Interviewer: The target is the molybdopterin synthase sulfur carrier subunit from a Pseudomonadota bacterium: MMGKVNVRFFANLKDLAGTDSLDFEIKDNMTVKEFVSKLLNELPALKAMMEQRRVFISINQEMAQNDDIIKDGDEIGLLPPFSGG

The starting design is a 92-residue minibinder: MSEEERKKRLEYLAEKLLENPEEGIDETIEFKIEDGKIPDKKLGEIVRNIIYSLGAEKFANTNSQHPQDIDDYMEFFISIAKNQAKKEAENQ

A model of the two together, with the target as the first chain:
């Protein structure tokens, strides 16, 4: 069974993704770690930012951990960390 | 609580959220206010000032200042802080 989440991109991730948000297809019991891997495969422009630096990830306005489960209808927020420049 | 103490707590919360977002949220939402809730606009103003100060210093030294990015950081963390405070109030 396939599910769908809404992914919101914050700050300069919007420029890399080319949009403020998009609907993203997920499977049941998909972890945050698996979601990130799938997202980067579908939106490779994000790899440079998200593979080298830890980004903040939220699920329904709660901070998420790699092993957290993403569910149909969730809102996923992605925010880059502050960097030195 | 004095204004200085409240500001220091909010600065600490903002720093925890920026350094360790996964763990900082669980530790930082023991913030108690009247009726177990933080007014949305007041919390947003305080967190925004803290994050803006941190962001503006970094961006001012390397690039043009860009308040829009600070607003996005504020929105992300404010919504998380409000949701956590709301859950705390419901559990009391």
């Amino acid at each position: 069974m396939m599910g769908k989440v809404n992914v919101r991109f914050f700050a300069n991730l919007k420029d890399l993704a080319g949009t403020d948000s998009l609907d993203f297809e997920i499977k049941d019991n998909m972890t945050v770690k698996e979601f990130v891997s799938k997202l980067l495969n579908e939106l490779p422009a994000l790899k440079a930012m998200m593979e080298q630096r830890r980004v903040f990830i939220s699920i329904n306005q709660e901070m998420a951990q790699n092993d957290d489960i993403i569910k149909d209808g969730d809102e996923i927020g992605l925010l880059p960390p502050f960097s030195g420049g | 609580m004095s204004e200085e103490e409240r500001k220091k707590r909010l600065e600490y919360l903002a720093e925890k959220l920026l350094e360790n977002p996964e763990e900082g949220i669980d530790e930082t939402i023991e913030f108690k206010i009247e009726d177990g809730k933080i007014p949305d606009k007041k919390l947003g103003e305080i967190v925004r000032n803290i994050i803006y100060s941190l962001g503006a210093e970094k961006f001012a030294n390397t690039n043009s200042q860009h308040p829009q990015d600070i607003d996005d950081y504020m929105e992300f963390f404010i919504s998380i802080a409000k949701n956590q405070a709301k859950k705390e109030a419901e559990n009391q």

What does the site look like?

Designer: The target's strands offer a hydrophobic surface around Phe10, Phe56 and Leu79. Nearby lie Ala11, Asn12 and Lys14, a loop bearing Gln61, Glu62 and Met63, and a tail running from Pro80 to Gly85. Every structure and effect on binding here comes from computation rather than experiment.

Interviewer: What does Tyr73Leu, in the binder's fifth helix, do?

Designer: It is predicted to diminish binding. Neither this mutant nor the starting design has a reliable placement on the target, so contacts cannot explain why. The starting design remains the baseline.

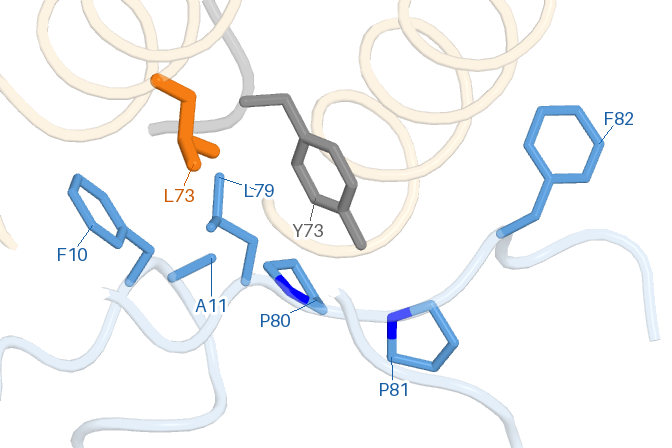
Tyr73Leu is shown with the old side chain in gray, the new in orange, and target residues including Ala11, Leu79 and Phe82 in blue. Only one of the repeated predictions is pictured each time, with dashes for its possible hydrogen bonds; only those that persist from model to model count as bonds in the text.

Interviewer: What about Glu22Lys/Gly55Ala/Ile70Leu?

Designer: Predicted binding is essentially unchanged. These substitutions, in helix 2, a loop and helix 5 respectively, leave the binding mode unresolved, and none is kept.

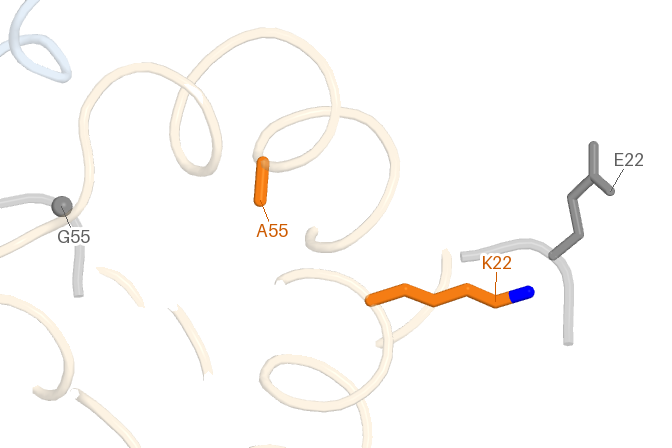
Glu22Lys and Gly55Ala are shown with the old binder laid onto the new pose and no target residue close enough to draw.

Interviewer: And Gly55Asp/Asn61Gln/Ser79Pro?

Designer: This mutant is predicted to stabilize the complex greatly, and it becomes the baseline. A defined pose emerges, with the binder's loop residue Asp55 against target Phe82 and its Pro79, in helix 5, against target Gln61. The binder's own Gln61, in helix 4, grazes target Ser83 and Gly84. Replacing a flexible glycine may steady the loop, but no substitution can be credited alone.

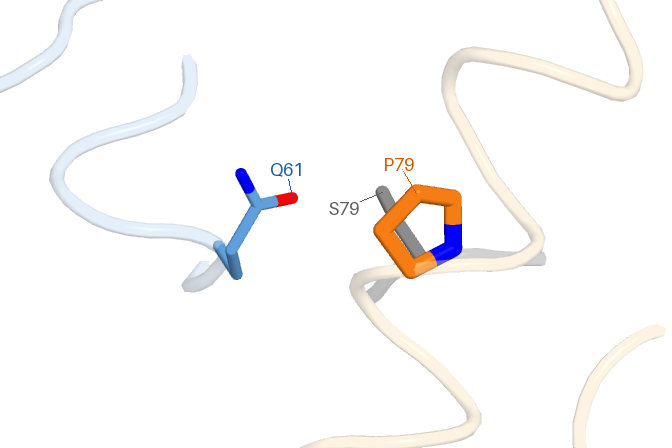
Ser79Pro is shown beside target Gln61.

Interviewer: How does Gln61Asn/Asp69Tyr compare with that baseline?

Designer: It is predicted to be about neutral and is set aside. Binder Asn61 hydrogen-bonds to the backbone of target Ser83. In helix 5, Tyr69 keeps the aspartate's contact with target Ala11 and also reaches Asn12. Added contacts evidently need not bring a net gain.

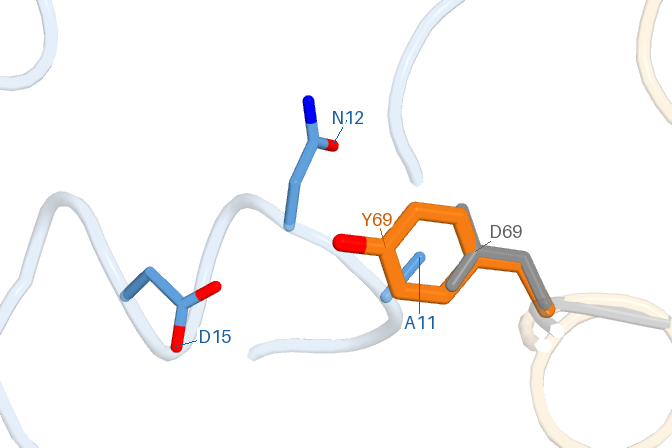
Asp69Tyr is shown with target Ala11, Asn12 and Asp15.

Interviewer: What happens with Gln61Glu/Tyr73Phe/Glu75Val?

Designer: Predicted binding is sharply reduced, and the pose becomes uncertain. In the baseline, binder Tyr73 rests on target Ala11, Leu79 and Phe82, while binder Glu75 forms a salt bridge with target Arg8 and touches Phe10. The mutant removes the tyrosine's hydroxyl and that glutamate's charge, and adds a charge near the target's tail. Any of these could contribute.

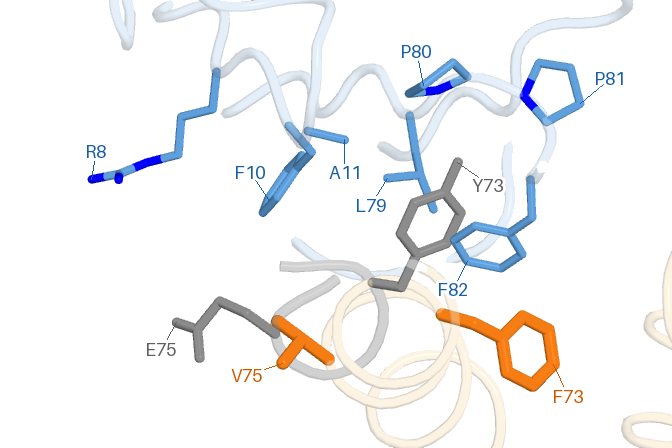
Tyr73Phe and Glu75Val are shown with target residues including Arg8, Phe10, Leu79 and Phe82.

Interviewer: And Lys82Glu, farther along the binder's helix 5?

Designer: It is predicted to be strongly deleterious, although neither side chain makes a lasting contact with the target. The binder shifts: its Leu54 leaves target Phe56, and its Asp55 and Lys58 leave target Phe82. Instead, binder Phe31 meets target Arg54 and Phe56, and binder Ile38 meets target Met63. The contacts do not reveal why reversing this charge moves the binder.

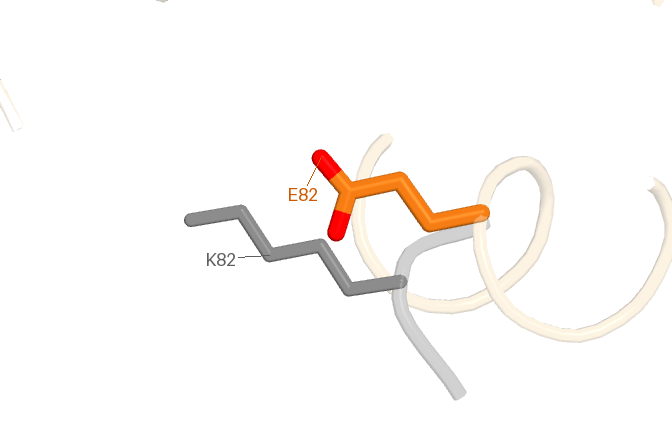
Lys82Glu is shown with no target residue near enough to draw.

Interviewer: What does Gln61Ser/Phe76Tyr/Phe77Met do?

Designer: This mutant is predicted to bind far more weakly. Binder Ser61 still only skims the tail. Tyr76 keeps most of the phenylalanine's contacts but loses target Gly77, and Met77 gives up the packing on target Leu79 and Phe82. Binder Asp69 also leaves target Ala11, and binder Asp72 loses its polar links to target Ala11 and Lys14. The hydrophobic surface may prefer plain aromatic rings, though the effects are entangled.

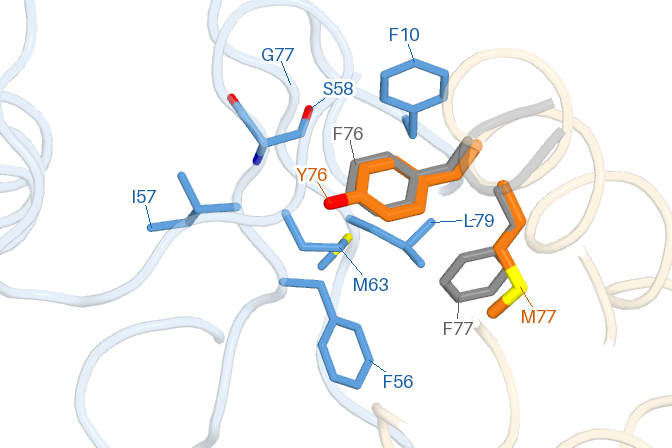
Phe76Tyr and Phe77Met are shown with target residues including Phe10, Phe56, Gly77 and Leu79.

Interviewer: How about Lys58Gln/Tyr73Trp/Lys87Asn?

Designer: It is predicted to destabilize the complex severely, leaving no dependable pose. In the baseline, binder Lys58, in helix 4, lies against target Phe82, and binder Lys87, in helix 5, pairs with target Glu62. Asparagine cannot form that salt bridge, and tryptophan may be too bulky for the tyrosine's place, but neither explanation is isolated.

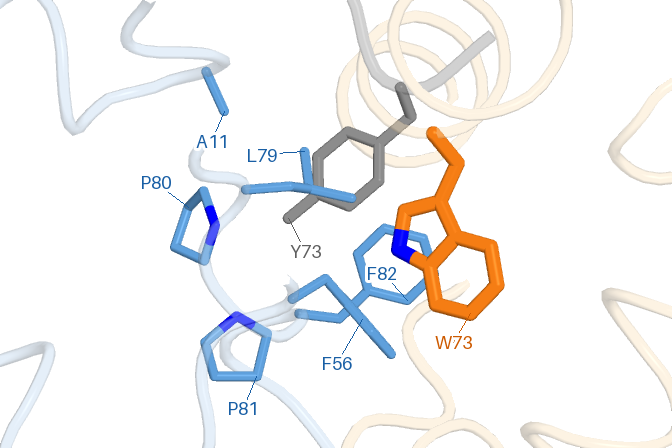
Tyr73Trp is shown with target residues including Ala11, Phe56, Leu79 and Phe82.

Interviewer: And Asp72Phe/Phe77Leu?

Designer: Predicted binding is greatly reduced. Binder Phe72 still touches target Ala11, but cannot reproduce the aspartate's hydrogen bond to that residue's backbone or its salt bridge with target Lys14. The smaller Leu77 loses hold of target Leu79 and Phe82, and binder Asp69 and Tyr73 come away from target Ala11. Both polar anchoring and packing appear to suffer.

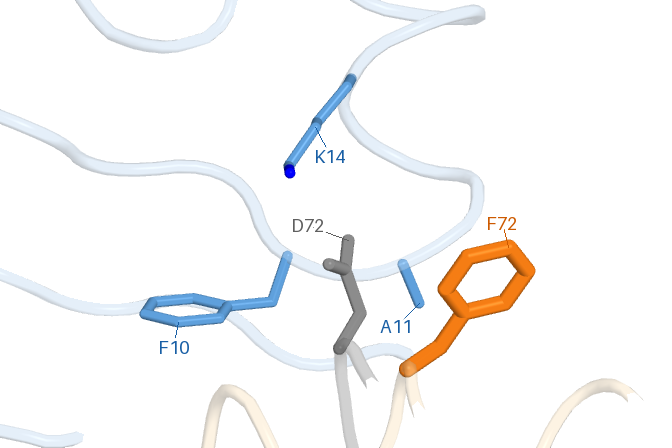
Asp72Phe is shown with target Phe10, Ala11 and Lys14.

Interviewer: What about Asp69His/Glu75Asp?

Designer: The pair is predicted to boost binding, and both join the baseline. Binder His69 touches target Asn12 as well as Ala11. Yet the shorter Asp75 loses the salt bridge to target Arg8 and only brushes Phe10, while binder Asn83 loses a hydrogen bond to target Glu62. Tyr69 also reaches Asn12 in a neutral mutant, so the contacts do not readily explain the gain.

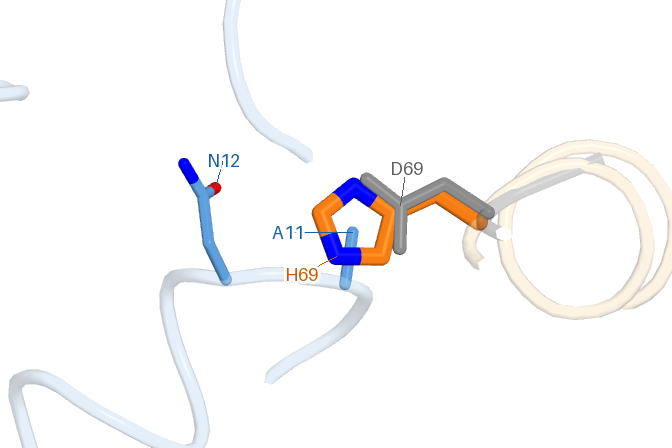
Asp69His is shown with target Ala11 and Asn12.

Interviewer: How does His69Asn/Asp72Tyr/Phe77Ser fare?

Designer: It is predicted to be highly deleterious, and the binder no longer docks in a clear position. Tyrosine lacks the charge that pairs with target Lys14, and serine offers little to cover target Leu79 and Phe82. Those losses plausibly matter, as may replacing the histidine beside target Ala11 and Asn12.

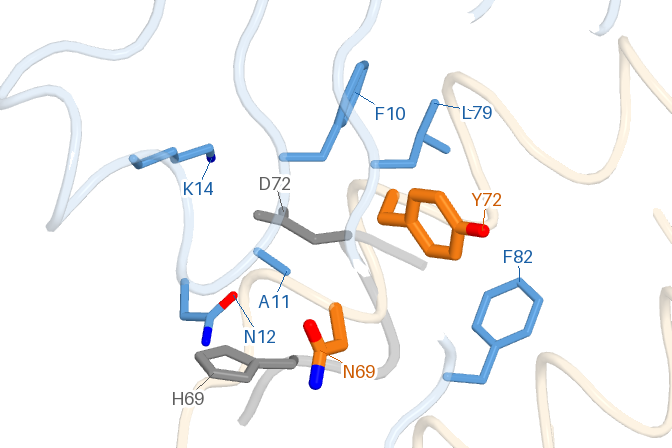
Asp72Tyr and His69Asn are shown with target residues including Ala11, Asn12 and Lys14.

Interviewer: And Asp75Ser/Phe76Leu?

Designer: This mutant is predicted to bind much more weakly, again without a trustworthy pose. Binder Asp75 makes only glancing contact, whereas Phe76 nestles among target Phe10, Phe56, Ser58, Met63, Gly77 and Leu79. Leucine may underfill that space, though a contribution from the serine cannot be excluded.

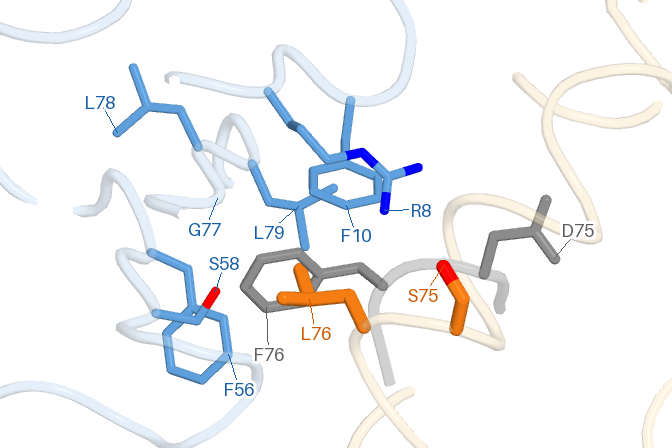
Phe76Leu and Asp75Ser are shown with target residues including Arg8, Phe10, Phe56 and Leu79.

Interviewer: What happens with Lys58Arg/Phe76His?

Designer: It is predicted to diminish binding substantially. Binder Arg58 stays on target Phe82 and hydrogen-bonds to the Gly84 backbone, but brings its positive charge close to target Arg53. The smaller, more polar His76 loses target Phe56, Ser58 and Met63, and contacts change elsewhere along helix 5. Repulsion and poorer packing are both plausible causes.

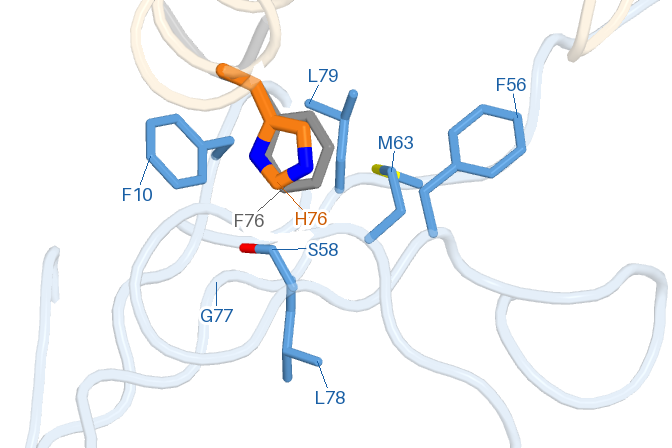
Phe76His is shown with target residues including Phe10, Phe56, Met63 and Leu79.

Interviewer: What about Pro79Ser, which restores the starting residue?

Designer: Predicted binding is improved, making this the baseline. Both proline and serine only graze target Gln61 here, and the gains lie elsewhere. Binder Asp72 now touches target Phe10, and binder Tyr73 meets target Pro80 and hydrogen-bonds to its backbone. Proline interrupts helical hydrogen bonding, so serine may let helix 5 seat better. A substitution that arrives in a favorable group is not necessarily worth keeping.

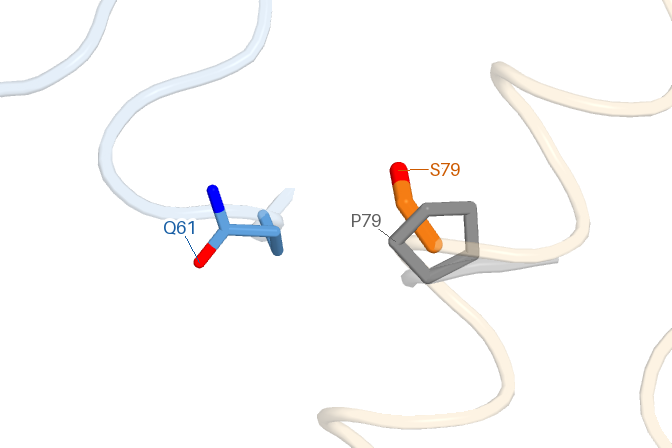
Pro79Ser is shown beside target Gln61.

Interviewer: And Ser79Tyr at the same position?

Designer: It is predicted to destabilize the complex markedly. Tyrosine reaches target Arg8, Phe10 and Gln61, and hydrogen-bonds to the target's Glu75. However, binder His69 leaves target Ala11, and binder Asp72 loses both target Phe10 and its bond to the Ala11 backbone. The large ring seems to gain its contacts at the expense of others along the helix.

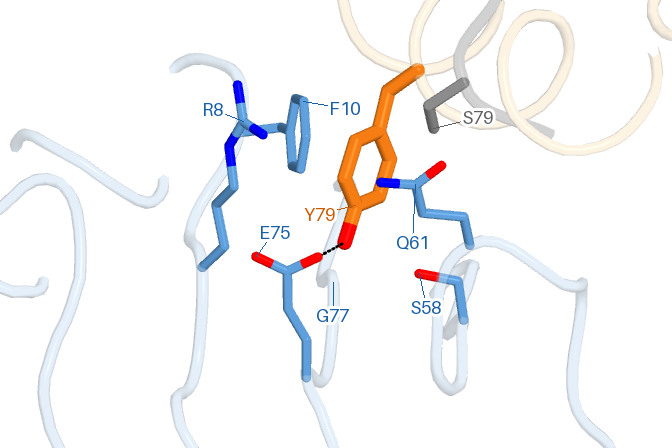
Ser79Tyr is shown with target residues including Arg8, Phe10, Gln61 and Glu75.

Interviewer: What does Tyr73Met do?

Designer: Predicted binding is steeply reduced. Methionine still lies against target Leu79 and Phe82, but loses Ala11, Pro80 and the tyrosine's hydrogen bonds to the backbone of target Pro80 and Pro81. Binder Asp72 also leaves target Phe10. As with leucine earlier, hydrophobicity alone seems insufficient at this position.

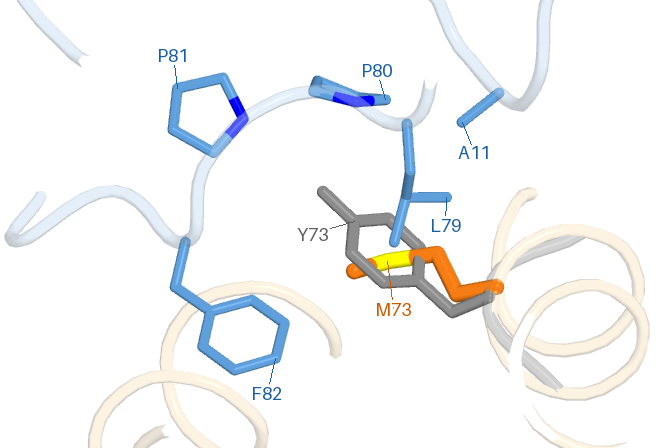
Tyr73Met is shown with target Ala11, Leu79, Pro80, Pro81 and Phe82.

Interviewer: Which design comes out best overall?

Designer: The baseline reached with Pro79Ser, which is predicted to bind far more tightly than the starting design and has a confidently modelled interface. It differs from the start by Gly55Asp/Asn61Gln/Asp69His/Glu75Asp: MSEEERKKRLEYLAEKLLENPEEGIDETIEFKIEDGKIPDKKLGEIVRNIIYSLDAEKFAQTNSQHPQHIDDYMDFFISIAKNQAKKEAENQ

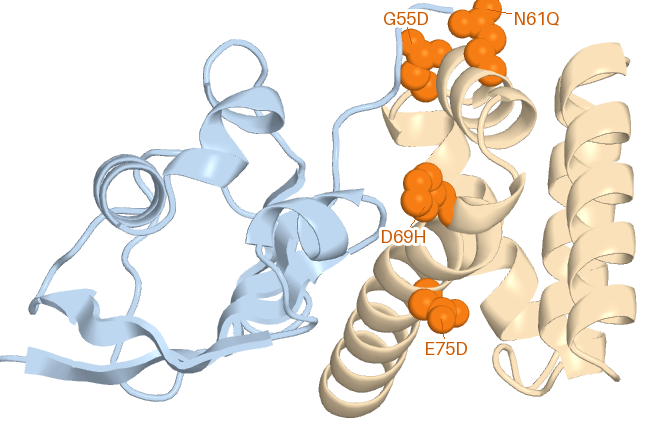
The final complex is shown with the target in pale blue, the binder in pale orange, and side chains that differ from the start as orange spheres.

Interviewer: So what does this target want from a binder?

Designer: The predictions favor an aromatic face on helix 5. Binder Phe76 fills the hydrophobic patch on the strands, Phe77 covers target Phe56, Leu79 and Phe82, and Tyr73 combines ring packing with hydrogen bonds to the tail's backbone.

Complementary charges flank that core, pairing binder Asp72 with target Lys14 and binder Lys87 with target Glu62. At the edges, binder His69 meets target Ala11 and Asn12, and binder Ile80 and Asn83 meet the target's Gln61 loop. Binder Leu54 rests on target Phe56, binder Asp55, Lys58 and Phe59 gather around target Phe82, and binder Thr62 hydrogen-bonds to target Ser83.

The predictions also favor a small serine over proline or tyrosine at binder position 79, and argue against an aliphatic residue at 73 or glutamate at 82. Replacing binder Asp72, Phe76 or Phe77 looks risky too, although that evidence comes only from combined substitutions.